Side-chain preferences of a minibinder against a VapC9 PIN-like protein

The target is a VapC9 PIN-like domain-containing protein from Methanomicrobia.

Target sequence: MPKKEVIVDTNALLLPGEFGIDIFEELARLGYERAVVPRAVLNELDRLRQHPRLKGSERRAASLGFSLVLEYVRASASSASSASTGSSSGGRGCTVTIKEINENEEEEEERERERERERERERERERVSETDALILELALKRRAAVLTNDAELRRELSEAGVATVYLRGRSRLEERSR

Starting binder sequence: MTLEQRAFAAMGEIAQRHRAGEITGDEAAKENDVVYYENREKLSPEEARRLYRVFRRYFREFEAAARRERALFGQ

Co-folded model of the target and the binder:
């Protein structure tokens, strides 16, 4: 049986601090066995937790999400023998892996140079847009769902035929199938 | 040892354990991620850049190993 996967965006990693939910436990409840955190997403979260223009509460939410990812990755490393396939591991949540989307160094260097040329104009908005494109690309390649609470990204994903997971109300994740 | 030197040594130990067959490529990659992200925030920008270059080499090595191991063992 193929493993059910979900890709997690940056805004989703803020939900534990904003609403007090463990998103990885919720993903396991929805039947996801593996959560994939793009490296670009984790790096963005790391920047947010140190961002001088954010409120302290926002930086703390970013720090909590960052620490939660590492906690789950560490736990996944100690049990990577697949003993947790299926729902036999009560309370563990899904496994979490960090993945690099772009395997070609020349393409990554070209993207970095382009980001540098455009940073002076709209740095924050551009970074979000680039991360969204990477998330879409990864979801299509892996045939994975995406956990995001960004309405614009959800719309783009739906248009591309990608299943989405999002926070409904203040407490539970909900899946919208393709 | 400096914090930077300890982080390098930790990544080397992960690689050694993988080579010895004590952990899989997937396990090594995850441990390598944790070592990198927990240490880079405690380093100067220059030290963090050096750590990143070493980290990048290891994560590519472990990802490639994980793919080969999955092909061989169906994991």
């Amino acid at each position: 049986m193929p493993k059910k996967e979900v890709i997690v965006d940056t805004n989703a990693l803020l939900l534990p601090g904003e609403f007090g939910i463990d998103i990885f436990e919720e993903l396991a409840r929805l039947g996801y066995e593996r959560a994939v955190v793009p490296r670009a997403v984790l790096n963005e979260l790391d920047r947010l937790r140190q961002h001088p223009r954010l409120k302290g509460s926002e930086r703390r939410a970013a720090s909590l999400g960052f620490s939660l990812v590492l906690e789950y990755v560490r736990a996944s490393a100690s049990s990577a023998s697949s003993a947790s396939t299926g729902s036999s591991s009560g309370g563990r949540g899904c496994t979490v892996t960090i993945k690099e989307i772009n395997e070609n160094e020349e393409e990554e260097e070209e993207r970095e140079r382009e980001r540098e040329r455009e940073r002076e104009r709209e740095r924050e908005r551009e970074r979000v847009s680039e991360t969204d494109a990477l998330i879409l690309e990864l979801a299509l390649k892996r045939r994975a769902a995406v956990l995001t609470n960004d309405a614009e990204l959800r719309r783009e994903l739906s248009e591309a035929g990608v299943a989405t997971v999002y926070l409904r109300g203040r407490s539970r994740l909900e899946e919208r199938s393709r | 040892m400096t914090l930077e030197q300890r982080a390098f040594a930790a990544m080397g130990e992960i690689a050694q354990r993988h080579r010895a067959g004590e952990i899989t490529g997937d396990e090594a990659a995850k441990e390598n991620d944790v070592v990198y992200y927990e240490n880079r925030e405690k380093l100067s920008p220059e030290e963090a850049r050096r750590l990143y270059r070493v980290f990048r080499r290891y994560f590519r090595e472990f990802e490639a190993a994980a793919r080969r191991e999955r092909a061989l063992f169906g994991q």

All structures and outcomes described here are computed predictions rather than measurements, and real binding may differ.

The first variant, R40I in helix 2 of the binder, ranks lower than the starting design, which serves as the reference until a variant outranks it. Arg40 forms a salt bridge with the target's Asp46, whereas the isoleucine variant cannot be placed on the target with confidence. A short hydrocarbon side chain presumably leaves that carboxylate without a partner.

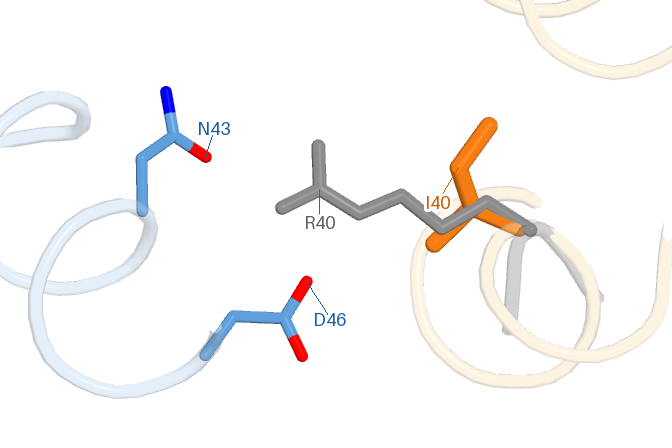
R40I overlaid on the reference pose, with the old side chain in gray, the new one in orange and target residues Asn43 and Asp46 in blue. Each close-up shows one of several predicted models, with close polar atoms joined by dashes; some don't hold up in repeat predictions, and the text doesn't count them.

In helix 3, E63P underperforms in silico. Glu63 only grazes the target's Ile98 and Lys99, yet the variant has no reliable binding mode. The likelier cause lies in the backbone, since proline lacks the amide hydrogen that helical hydrogen bonding requires.

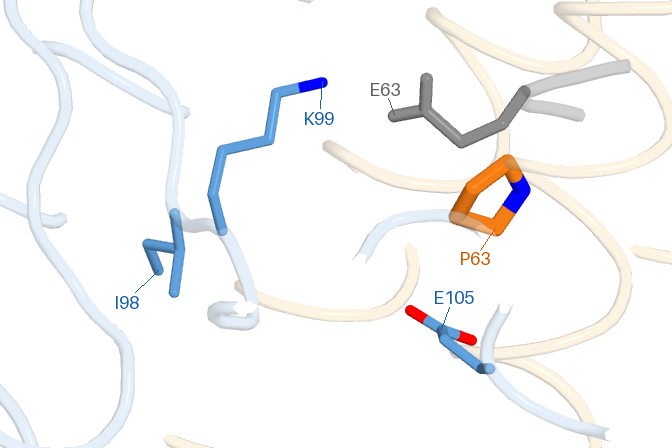
E63P beside target residues Ile98, Lys99 and Glu105.

The helix 2 mutation V34Y is computed to be unfavorable. Val34 rests against Val73 and Arg74 on a target helix, and with tyrosine the arrangement of the complex becomes uncertain. The space between the helices appears to suit a compact, nonpolar side chain better than a bulky phenol.

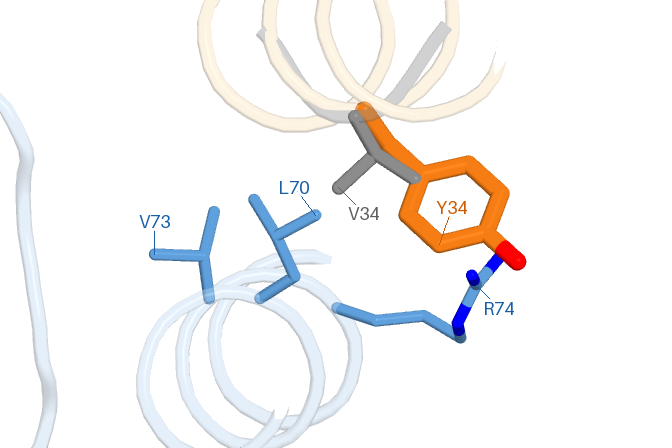
V34Y overlaid on the reference pose, with target residues Leu70, Val73 and Arg74.

Predicted affinity falls with F55Y in helix 3. The Phe55 ring lies against the target's Arg39, and no dependable complex emerges once it carries a hydroxyl. The site may have little room for anything larger or more polar than phenylalanine.

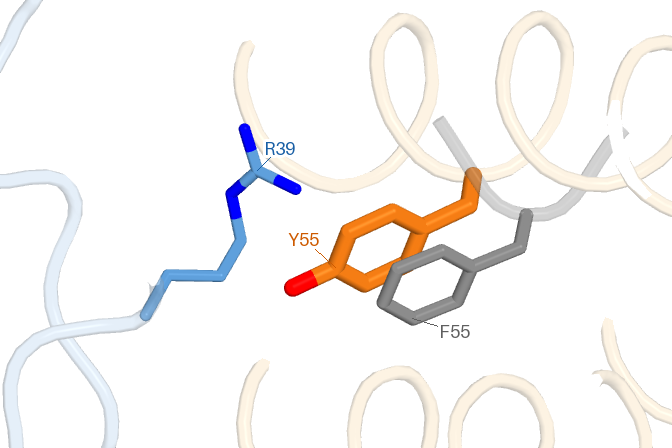
F55Y next to the target's Arg39.

Y37W, in helix 2, is predicted to diminish binding. Tyr37 hydrogen bonds to the target's Arg39 and Asn43 while its ring nestles among Leu42, Phe66, Leu70 and Ile98. The tryptophan variant has no well-defined placement, probably because the larger indole cannot match both this hydrophobic patch and its polar edge.

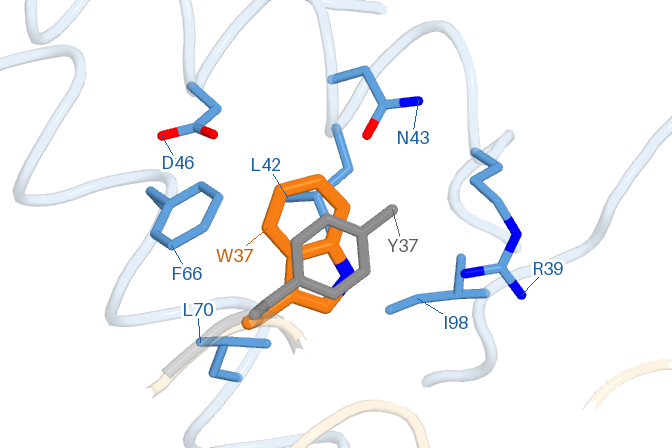
Y37W overlaid on the reference pose, among target residues including Arg39, Asn43, Phe66 and Leu70.

F55W also ranks below the reference. Tryptophan can in principle stack well against arginine, but here the contact between Phe55 and the target's Arg39 gives way to an uncertain complex. As with tyrosine, added size or polarity seems poorly tolerated.

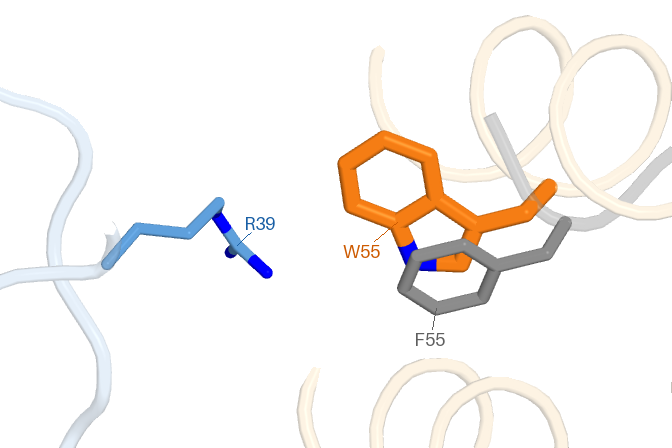
F55W next to the target's Arg39.

The conservative mutation Y37F underperforms in silico, and its position on the target is unresolved. Phenylalanine retains a ring for the hydrophobic patch but lacks the hydroxyl with which tyrosine can bond to the target's Arg39 and Asn43. This suggests that the ring alone is insufficient.

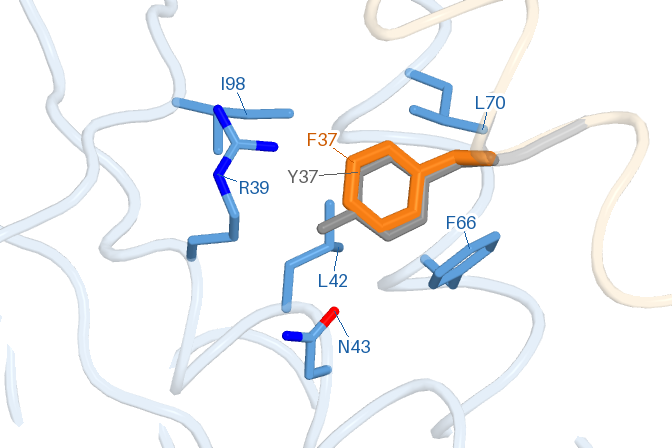
Y37F overlaid on the reference pose, with target residues Arg39, Leu42, Asn43, Phe66, Leu70 and Ile98.

With Y37E, predicted affinity drops. Glutamate could conceivably pair with the target's Arg39, but no trustworthy binding mode results. It gives up the aromatic surface of Tyr37 and would bring a charge close to the target's Leu42, Phe66 and Leu70, where shedding water is likely to be costly.

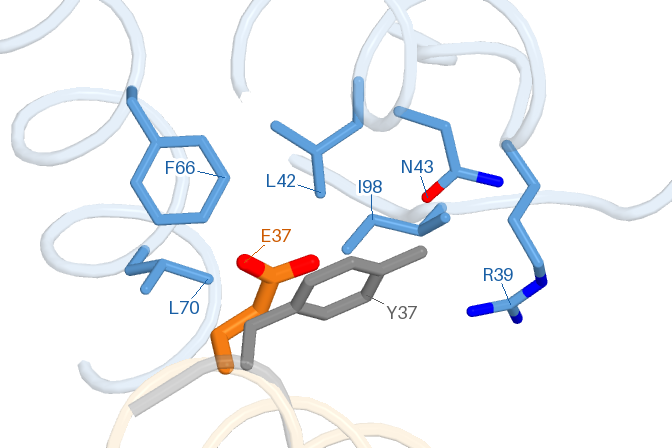
Y37E overlaid on the reference pose, near target residues including Arg39, Leu42, Phe66 and Leu70.

F59Y, in helix 3, outperforms the starting design in silico and becomes the reference. Both the old ring and the new one lie against Glu100 in a target loop. A hydroxyl may suit these polar surroundings, but no new hydrogen bond is evident, so the contacts leave the gain unexplained.

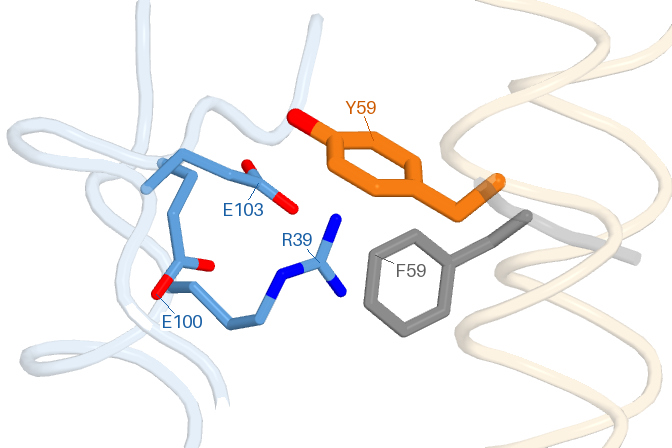
F59Y with target residues Arg39, Glu100 and Glu103.

On this background, Y37Q ranks far lower. Glutamine can form hydrogen bonds, but it has no ring to cover the target's hydrophobic patch, and the binder is no longer confidently positioned. Together with the other replacements of Tyr37, this implies that the site needs the shape of the ring and the hydroxyl at once.

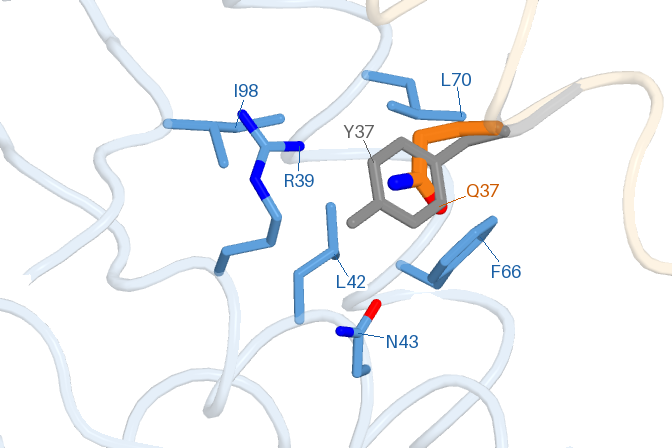
Y37Q overlaid on the reference pose, with target residues Arg39, Leu42, Asn43, Phe66, Leu70 and Ile98.

E27Q, in helix 2, is predicted to boost binding. In the reference, Glu27 makes only marginal contact with the target's Ala77, whereas Gln27 hydrogen bonds to the backbone of that residue. Unlike a carboxylate, an amide can donate a hydrogen bond to a backbone carbonyl, which plausibly accounts for the gain. The mutation joins F59Y in the reference.

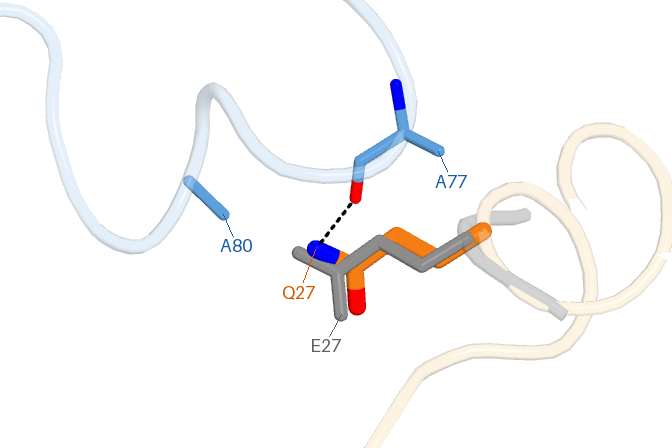
E27Q beside target residues Ala77 and Ala80.

Shortening an acidic side chain in helix 2 through E38D is computed to be unfavorable. Asp38 keeps the salt bridge that Glu38 makes with the target's Arg74, so the contacts alone do not explain the result. The longer glutamate may reach its partner with better geometry.

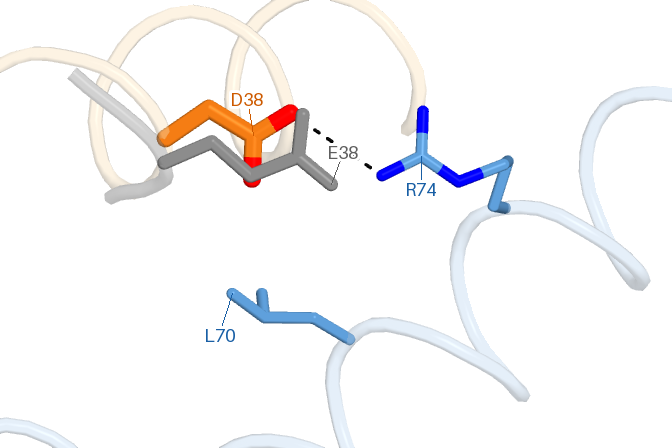
E38D with target residues Leu70 and Arg74.

At the same position, E38W lowers predicted affinity. The indole leans on the target's Leu70, but the salt bridge to Arg74 is gone. The new nonpolar contact apparently does not repay the loss of a well-placed charge pair, and Glu38 is retained.

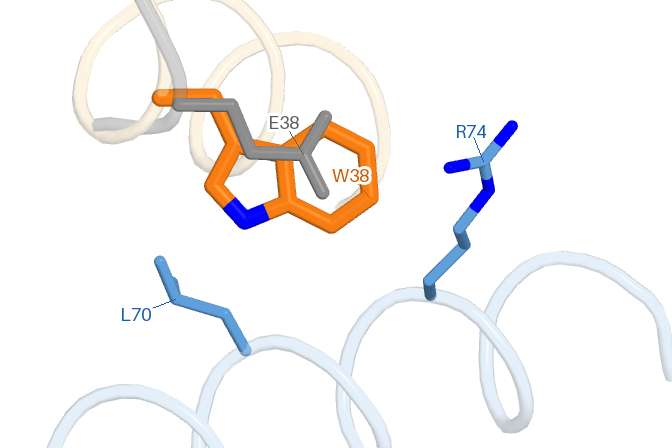
E38W with target residues Leu70 and Arg74.

V34K underperforms by a wide margin in silico. Where valine fits against the target's Val73 and Arg74, lysine yields no credible complex. Like tyrosine, it is probably too long and polar for the site, and its positive charge may also be repelled by Arg74.

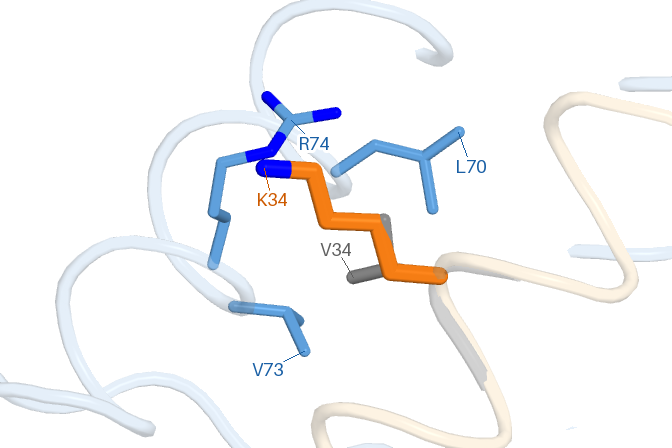
V34K overlaid on the reference pose, with target residues Leu70, Val73 and Arg74.

Predicted affinity falls steeply with R56F in helix 3. In the current reference, Arg56 forms salt bridges with the target's Glu100 and Glu105 and lies along the latter. Phenylalanine offers these acidic residues no complementary charge, which may be why the variant cannot be reliably placed.

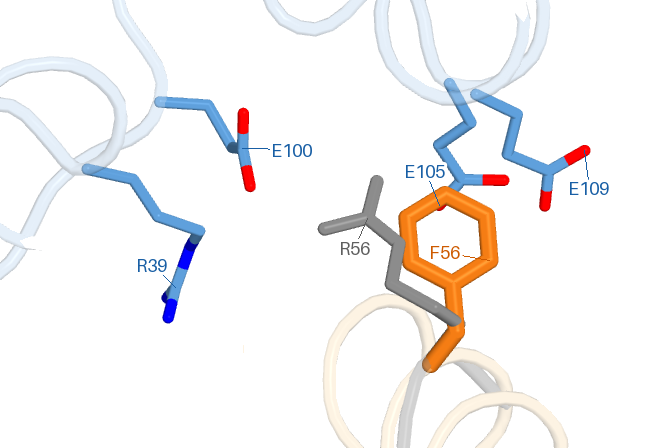
R56F overlaid on the reference pose, with target residues Arg39, Glu100, Glu105 and Glu109.

E41S, in helix 2, ranks far higher than the reference and is kept. Glu41 forms a salt bridge with the target's Arg49 but also sits close to the like charge of the target's Asp46. The small, neutral Ser41 still engages Arg49, now through a hydrogen bond. Relief from repulsion thus seems to outweigh the lost salt bridge.

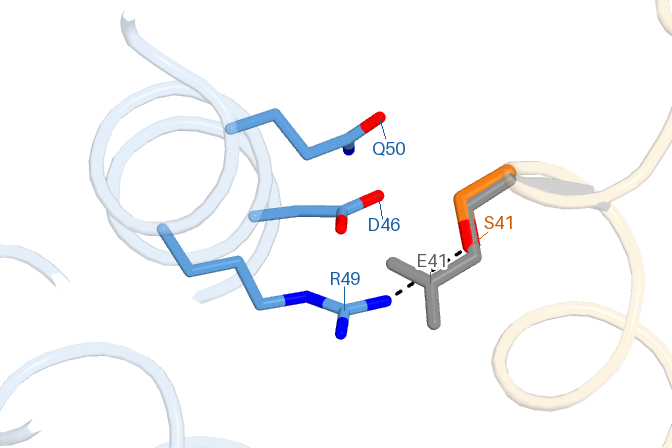
E41S with the previous binder overlaid on the new pose, showing target residues Asp46, Arg49 and Gln50.

The best design in the series combines E27Q, E41S and F59Y. It ranks far above the starting design, and its interface is predicted with confidence.

Final binder sequence: MTLEQRAFAAMGEIAQRHRAGEITGDQAAKENDVVYYENRSKLSPEEARRLYRVFRRYYREFEAAARRERALFGQ

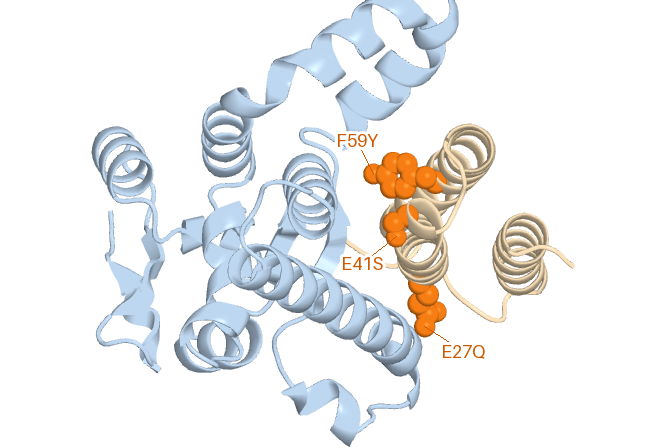
The final complex, with the target in pale blue, the binder in pale orange and the side chains changed by E27Q, E41S and F59Y as orange spheres.

The predictions favor a binder whose helix 2 carries most of the interface, centered on Tyr37, which covers the target's hydrophobic patch while bonding to Arg39 and Asn43. Around it, they favor a compact nonpolar residue at position 34, a glutamate at 38 to reach the target's Arg74, and an arginine at 40 opposite the target's Asp46. Neutral hydrogen-bonding side chains do better than glutamate at binder positions 27 and 41. In helix 3, the preferred residues are phenylalanine at 55 against the target's Arg39, arginine at 56 and tyrosine at 59, although Arg56 is not among the main contacts in the final model.

The same predictions argue against replacing Tyr37, adding bulk or polarity at binder positions 34 and 55, shortening Glu38, or placing proline at 63. They also disfavor hydrophobic residues in place of the charges at 38, 40 and 56, and an acidic side chain close to the target's Asp46.